Biochemist: The binder covers a helical face and the neighbouring strands of its target, the NIF system FeS cluster assembly NifU N-terminal domain-containing protein from Mycoplasmopsis gallinacea.

The target sequence is: MHFNPNDAREIIMSNYKKAKEHKNVFHFVSETCSDDIFLYAKFENDVLVDYDYTAKGCSVFLSATEIFLNLVKNKTRNQIKELYALFDQFINQENLTEEQVKSLGDLWVFFNVKTHLNRVACALLTPKNLEKL

The starting design, an 80-residue minibinder, is: SISNEEMKEYIKEKFREHGYEIEVSDLKLLIILEAILKLSEGVFTEEDKEKMARVFGVSVEEYEKMAEILLEVYEELARQ

The two are predicted to dock like this:
């Protein structure tokens, strides 16, 4: 049998297209900066039972993505929506109760993102898109 | 033709042959196949390398060893 690099590329490309179109794979991009994420998210019985992602962008986007996904692993869609709503309120400097701030876990580190380099959209990209799944 | 599930198993076996046990979700399959295409076309950047090291959870130096496995996948698919 011969060496067929074009056939190899066709096999790889065909599999790439199928993987990209998989029902649990999502692509979110920022309209305002270079933030970009491919997210694998698997829900079973309304619970986020597994995720993985690859992303590029600013440090605020990357760290917010990691922290938010870690907090919502094994949570229901409604719990994810609730955490997103609290985080959105928090990062926009709305008053939260002490209990609500505690529920944010490590997301509290983004308390000054709005006034620092106007990075609210970066911090919210993954949470906003995930809660709509 | 090869299904996505067959491709995942093929990739896992190639890594296993080199002493690596990896998981290949649908997302990792997407990322790995993109990397193989870029490597085969000579357009793989330093940014791509850093991304792949993060995906595999290894240092950039360790990923450079894994990149040779990715190229082996391409080369073996080209031999029939």
């Amino acid at each position: 049998m011969h060496f067929n690099p074009n056939d190899a590329r066709e096999i790889i490309m065909s599999n790439y297209k199928k993987a990209k179109e998989h029902k649990n794979v999502f692509h979110f991009v920022s309209e305002t900066c270079s933030d970009d994420i491919f997210l694998y998210a698997k829900f079973e019985n309304d619970v986020l039972v597994d995720y993985d992602y690859t992303a590029k962008g600013c440090s605020v986007f990357l760290s917010a993505t990691e922290i938010f996904l870690n907090l919502v692993k094994n949570k229901t869609r409604n719990q994810i929506k609730e955490l997103y709503a609290l985080f959105d309120q928090f990062i926009n400097q709305e008053n939260l109760t002490e209990e609500q701030v505690k529920s944010l876990g490590d997301l509290w580190v983004f308390f000054n993102v709005k006034t620092h380099l106007n990075r609210v959209a970066c911090a919210l990209l993954t949470p906003k898109n995930l809660e709509k799944l | 033709s090869i299904s996505n599930e067959e491709m995942k198993e093929y990739i896992k076996e190639k890594f296993r042959e080199h002493g690596y046990e990896i998981e290949v979700s649908d997302l990792k399959l997407l990322i790995i196949l993109e990397a193989i295409l870029k490597l085969s076309e000579g357009v793989f950047t330093e940014e791509d390398k850093e991304k792949m090291a993060r995906v595999f959870g290894v240092s950039v130096e360790e990923y450079e060893k894994m990149a040779e496995i990715l190229l082996e996948v391409y080369e073996e698919l080209a031999r029939q």

Structural biologist: Every structure and outcome we discuss is a computed prediction, untested by experiment.

Biochemist: Binder I2 touches target I11 and N15, L33 lies against target I12, N15 and Y16, and A78 meets target F3 and N4. Assume I2→F, L33→V and A78→Y are introduced. Is binding predicted to drop?

Structural biologist: Yes, sharply, and no reliable pose emerges. Two side chains grow and one shrinks, which may spoil the fit, but their effects can't be separated.

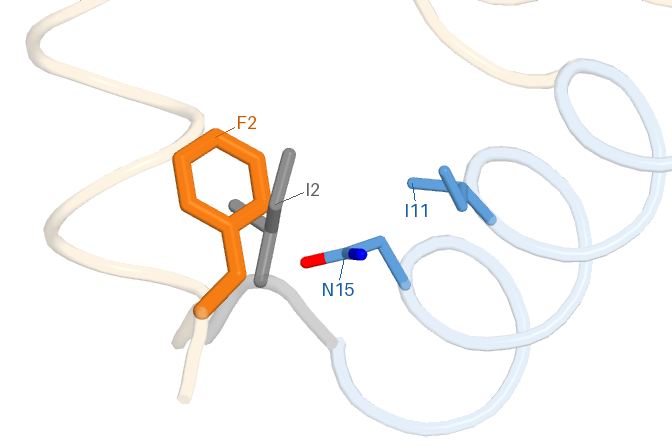
I2→F overlaid on the earlier pose near target I11 and N15, with the old side chain gray, the new one orange and target residues blue. Throughout, dashed lines are the polar contacts of just the one model drawn; the text follows the consensus of the predictions, so the two can differ.

Biochemist: I31, on binder helix 2, touches target T54. Suppose I31→F is introduced. What happens to binding?

Structural biologist: It is predicted to improve, so the mutation stays. The new ring rests on F38 in a target strand, and pairing two aromatic side chains probably gives better packing.

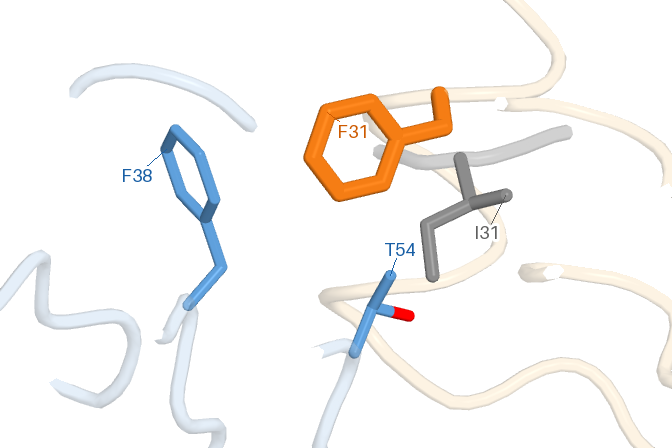
I31→F with target F38 and T54.

Biochemist: Binder L30 touches target Y16, A19 and K20, while L33 covers target I12, N15 and Y16. L30→N with L33→P: good idea or bad?

Structural biologist: Bad; predicted binding drops steeply, with no dependable pose. Both leucines are lost, and proline may also distort helix 2.

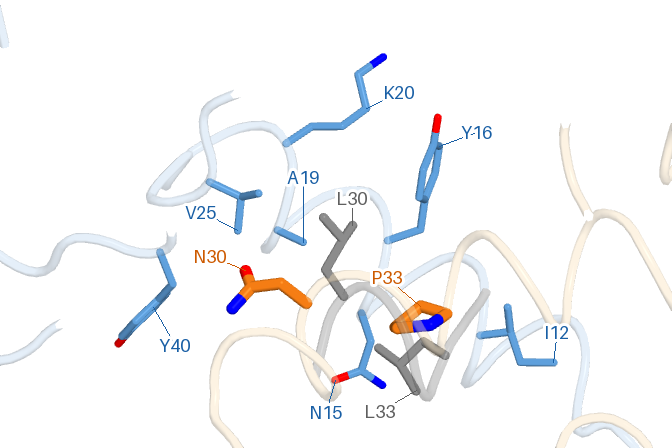
L30→N and L33→P with target residues including I12, N15, Y16, A19 and K20.

Biochemist: I22, in a binder loop, has no lasting target contact. Does binding rise after I22→V?

Structural biologist: No, it is predicted to stay about level, plausibly because valine doesn't engage the target either. I22 remains.

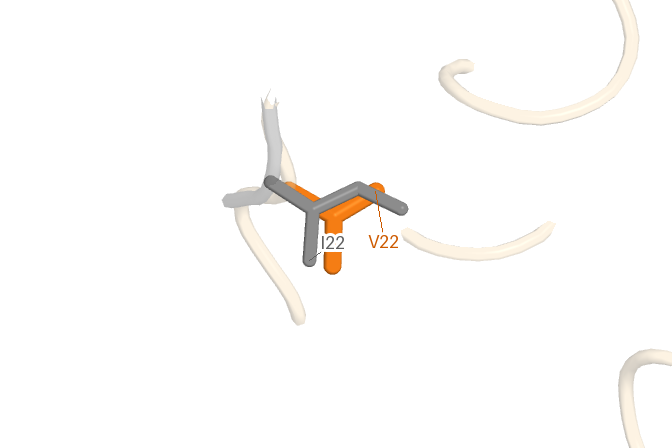
I22→V, with no target residue close enough to draw.

Biochemist: Y10, on binder helix 1, makes no regular target contact. Loop residue S25 touches target Y40 and hydrogen-bonds to D52. How does the variant with Y10→L and S25→N compare with the best design so far?

Structural biologist: It comes out ahead in predicted affinity, and both mutations carry forward. N25 keeps the bond to target D52 and adds one to the backbone of Y53. L10 still makes no stable contact, so the longer-reaching amide is a plausible explanation, though neither mutation is isolated.

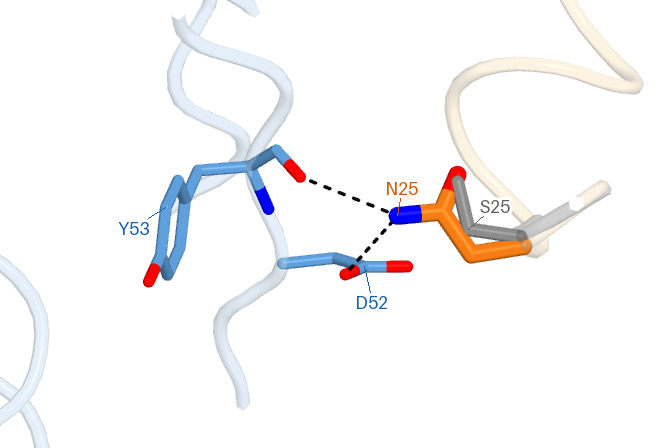
S25→N with target D52 and Y53, the old binder overlaid on the new pose.

Biochemist: Binder M7 touches target N15, and binder E34 touches target Y16. Do M7→Q and E34→I give the target a stronger partner?

Structural biologist: No, a far weaker one is predicted. Without a trustworthy pose, the contacts can't say why.

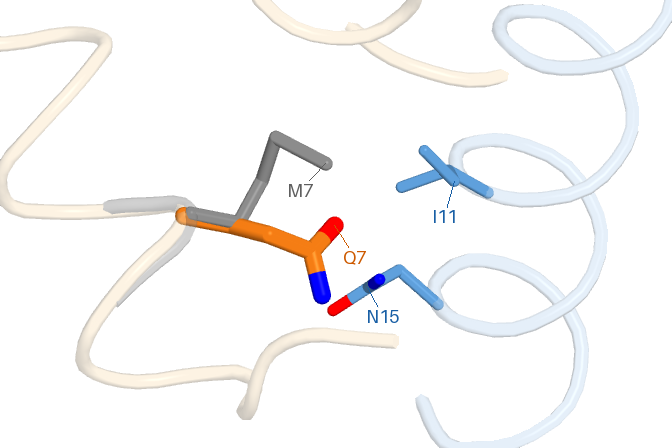
M7→Q overlaid on the earlier pose near target I11 and N15.

Biochemist: Binder L33 sits against target I12, N15 and Y16. A78, on helix 4, touches target F3 and shares a backbone hydrogen bond with target N4. Assuming L33→A and A78→S, is binding predicted to drop?

Structural biologist: Yes, greatly. A33 only grazes target I12 and Y16, and S78 only brushes target F3, N4 and A8. Two contact patches seem to loosen at once.

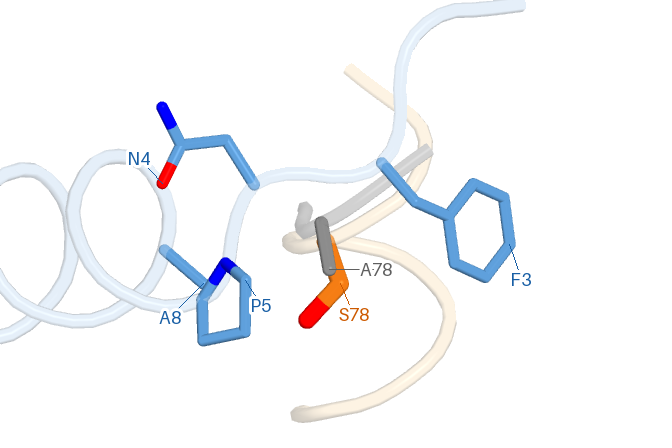
A78→S with target F3, N4, P5 and A8.

Biochemist: K28, on binder helix 2, leans on target T54. Suppose K28→S is introduced. What happens?

Structural biologist: Binding is expected to weaken. Serine holds no target contact, probably because it is too short to reach.

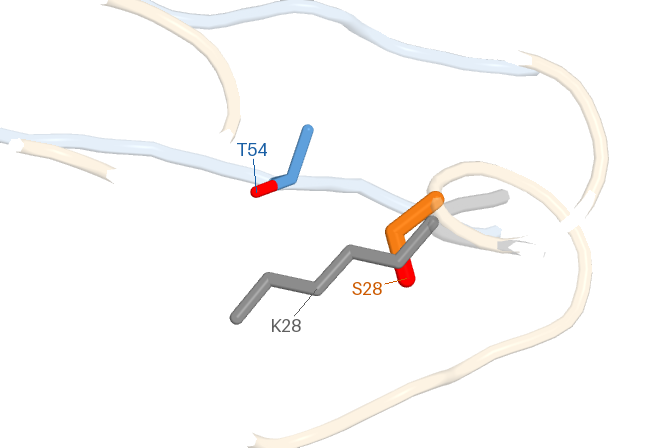
K28→S with target T54.

Biochemist: The binder's own N4, on helix 1, hydrogen-bonds to target N15. L30 touches target Y16, A19 and H22, and A78 meets target F3 and N4. Are N4→L, L30→W and A78→G a good idea together?

Structural biologist: No, predicted binding drops. L4 lies across target N15, K18 and A19, and W30 adds target K20, but G78 loses target F3. That loss, or glycine's flexibility in a helix, may outweigh the added packing.

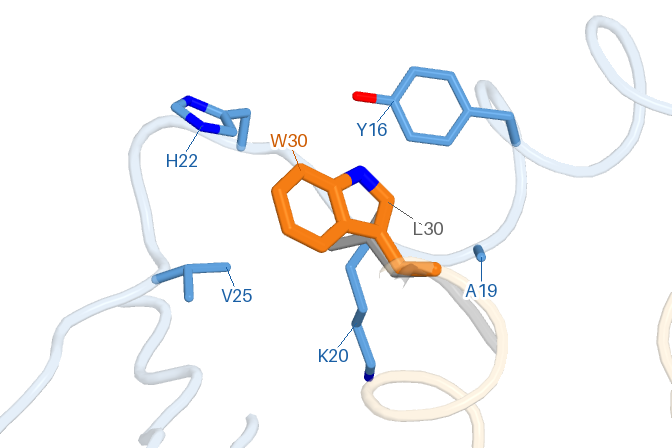
L30→W with target Y16, A19, K20, H22 and V25.

Biochemist: L77, on binder helix 4, nestles against target A8, I11 and I12. Does binding rise after L77→Y?

Structural biologist: No, it is predicted to fall a long way. Tyrosine keeps target A8 and I11 but loses I12, and binder Y74 loses target P5. The larger, rigid ring probably fits this aliphatic patch poorly.

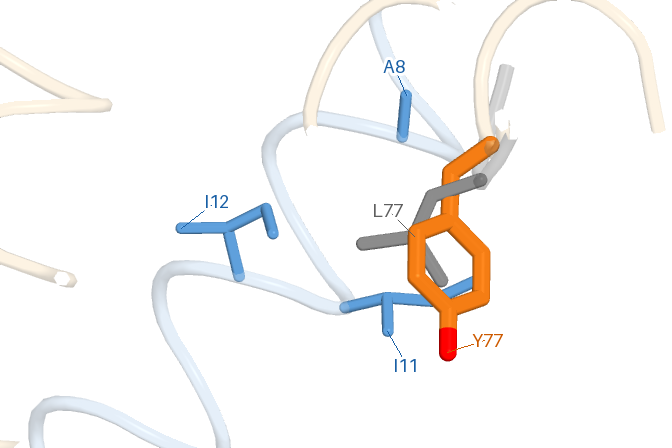
L77→Y with target A8, I11 and I12.

Biochemist: Binder D26 touches target K20 and bonds through its backbone to target D52, whose like charge is close by. Binder N4 still bonds to target N15, and L30 touches target Y16, A19 and H22. How does N4→L with D26→N and L30→W compare with the best design so far?

Structural biologist: It is predicted to bind far better, and all three are kept. L4 covers target N15, K18 and A19. W30 spreads over target Y16, A19, K20, H22 and V25 and hydrogen-bonds to the K20 backbone. N26 makes only glancing contact.

The earlier variant with L4 and W30 has D26 and G78, so the difference may reflect relief of charge repulsion, retention of A78, or both.

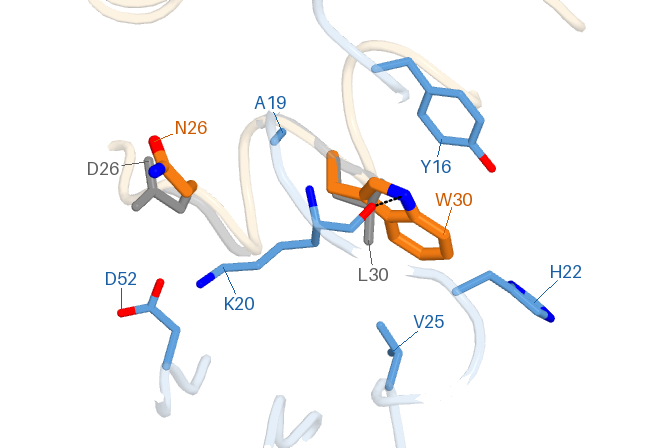
L30→W and D26→N with target Y16, A19, K20, H22, V25 and D52.

Biochemist: With binder L4 now on target N15, K18 and A19, does L4→E make a stronger partner?

Structural biologist: No, a much weaker one, by prediction. Glutamate keeps the backbone bond to target N15 and touches K18, but stops packing against N15 and A19. The nearby positive charge apparently can't make up for that.

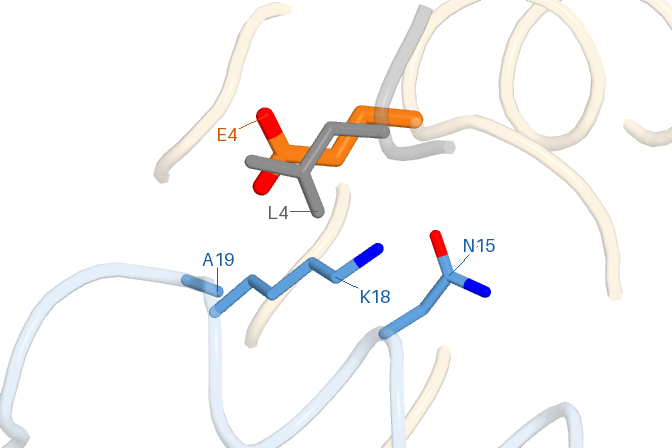
L4→E with target N15, K18 and A19.

Biochemist: V55, on binder helix 3, touches target F38 and bonds through its backbone to T54. Binder E75 just skims target F3. Assume V55→P and E75→D are introduced. Is binding predicted to drop?

Structural biologist: Yes, heavily. P55 touches target T54 but loses both the bond and F38, while D75 remains peripheral. Proline may disturb the helix, though the mutations aren't separated.

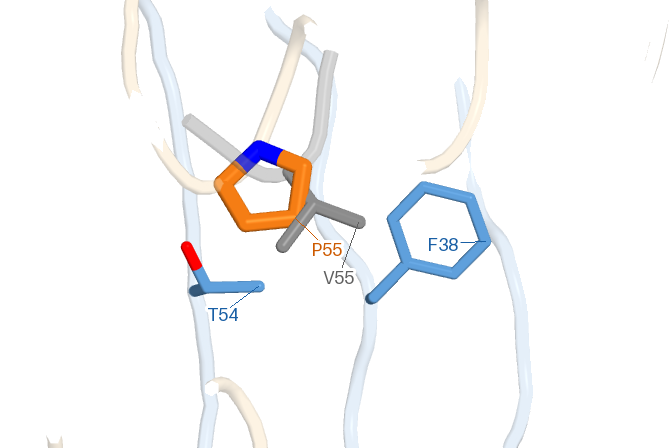
V55→P with target F38 and T54.

Biochemist: Binder N25 rests on target D52 and bonds to the Y53 backbone. What would N25→L do to binding?

Structural biologist: It is predicted to weaken greatly. Leucine touches target Y40 and D52, but its side chain can't hydrogen-bond as serine and asparagine do. This strand seems to favor a polar partner.

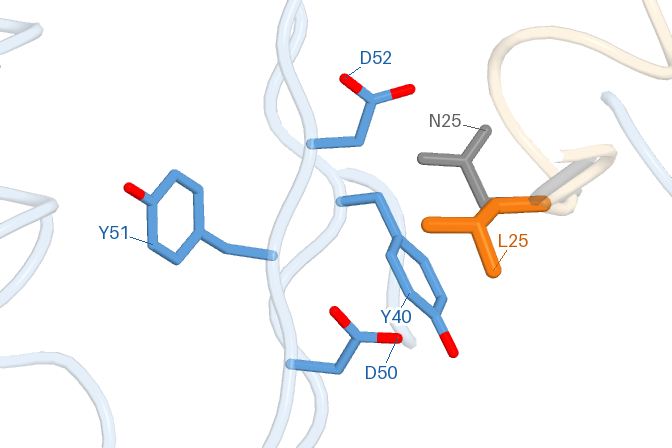
N25→L with target Y40, D50, Y51 and D52, the old binder overlaid on the new pose.

Biochemist: Binder L4 covers target N15, K18 and A19; W30 covers target Y16, A19, K20, H22 and V25; and Y74 covers target P5, A8 and I12. L4→N, W30→R and Y74→F: good idea or bad?

Structural biologist: Bad; computed affinity falls sharply. Binder N4 regains hydrogen bonds to target N15, R30 bonds to target Y16 and H22, and F74 adds target R9. Yet positions 4 and 30 both lose target A19, and R30 also loses V25. The polar bonds may not repay the lost hydrophobic packing.

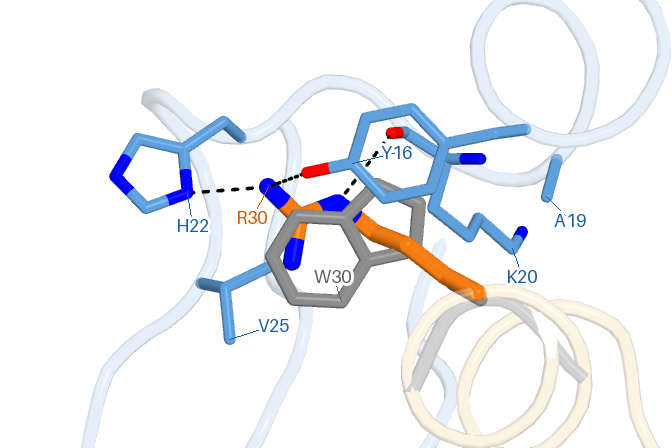
W30→R with target Y16, A19, K20, H22 and V25.

Biochemist: Binder K28 now only grazes target T54, E34 hydrogen-bonds to target Y16, and Y74 rests on target P5, A8 and I12. Does binding rise after K28→E, E34→L and Y74→A?

Structural biologist: No, predicted binding plunges, and no convincing pose remains. The reversed charge, lost hydrogen bond and missing ring could each contribute.

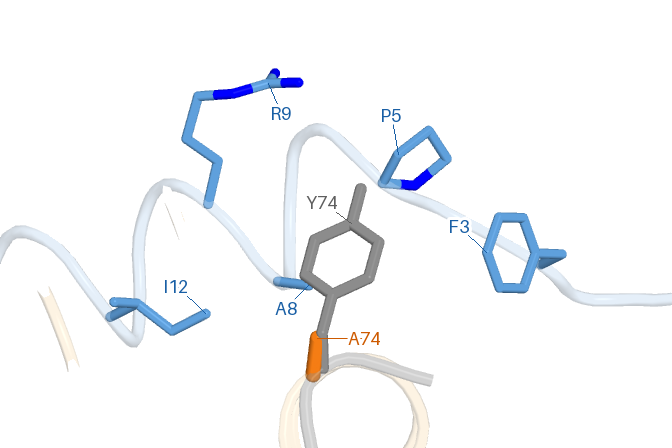
Y74→A overlaid on the earlier pose near target F3, P5, A8, R9 and I12.

Biochemist: Binder M7 touches target I12 and N15, and L77 touches target A8 and I12. Do M7→I and L77→Y give a stronger partner?

Structural biologist: No, a far weaker one is expected. I7 keeps target N15 and Y77 meets target A8 and I11, but both lose I12. This echoes L77→Y alone, leaving the effect of M7→I uncertain.

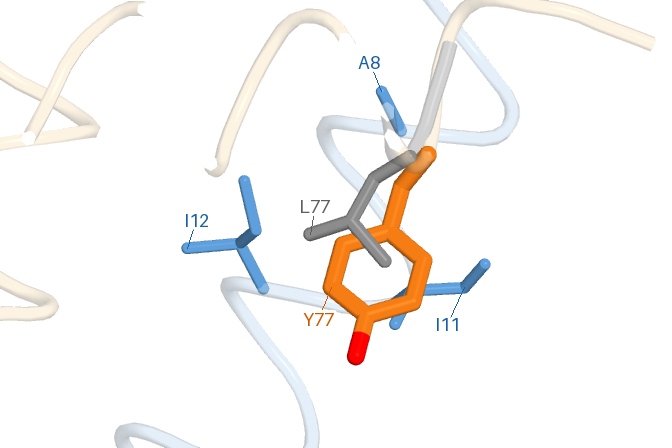
L77→Y with target A8, I11 and I12.

Biochemist: Which design is best overall?

Structural biologist: The one carrying N4→L, Y10→L, S25→N, D26→N, L30→W and I31→F. It is predicted to bind far better than the start, with a confidently modelled interface.

Its sequence is: SISLEEMKELIKEKFREHGYEIEVNNLKLWFILEAILKLSEGVFTEEDKEKMARVFGVSVEEYEKMAEILLEVYEELARQ

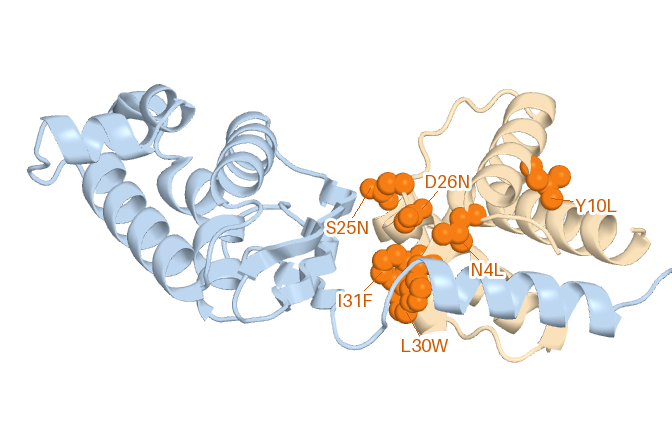
The final complex, with the target pale blue, the binder pale orange and side chains that differ from the start as orange spheres.

Biochemist: So what does this target want from a binder?

Structural biologist: The predictions favor hydrophobic cover along its helical face: binder L4 and a broad W30 around target A19, with M7, L33, L37, Y74 and L77 around target I12. Small A78 sits against target F3.

On the strands, they favor aromatic F31 joining binder L27 and V55 at target F38, and a hydrogen-bonding side chain at binder position 25. A neutral residue at 26 may help near target D52. Binder E34 bonds to target Y16, and E41 and R54 form salt bridges with target R9 and D36, though no variant isolates these.

The predictions argue against glutamate at binder position 4, leucine at 25, serine at 28 and tyrosine at 77. Less certainly, since those mutations come in groups, they disfavor shrinking L33, replacing A78 or putting proline in the contacting helices.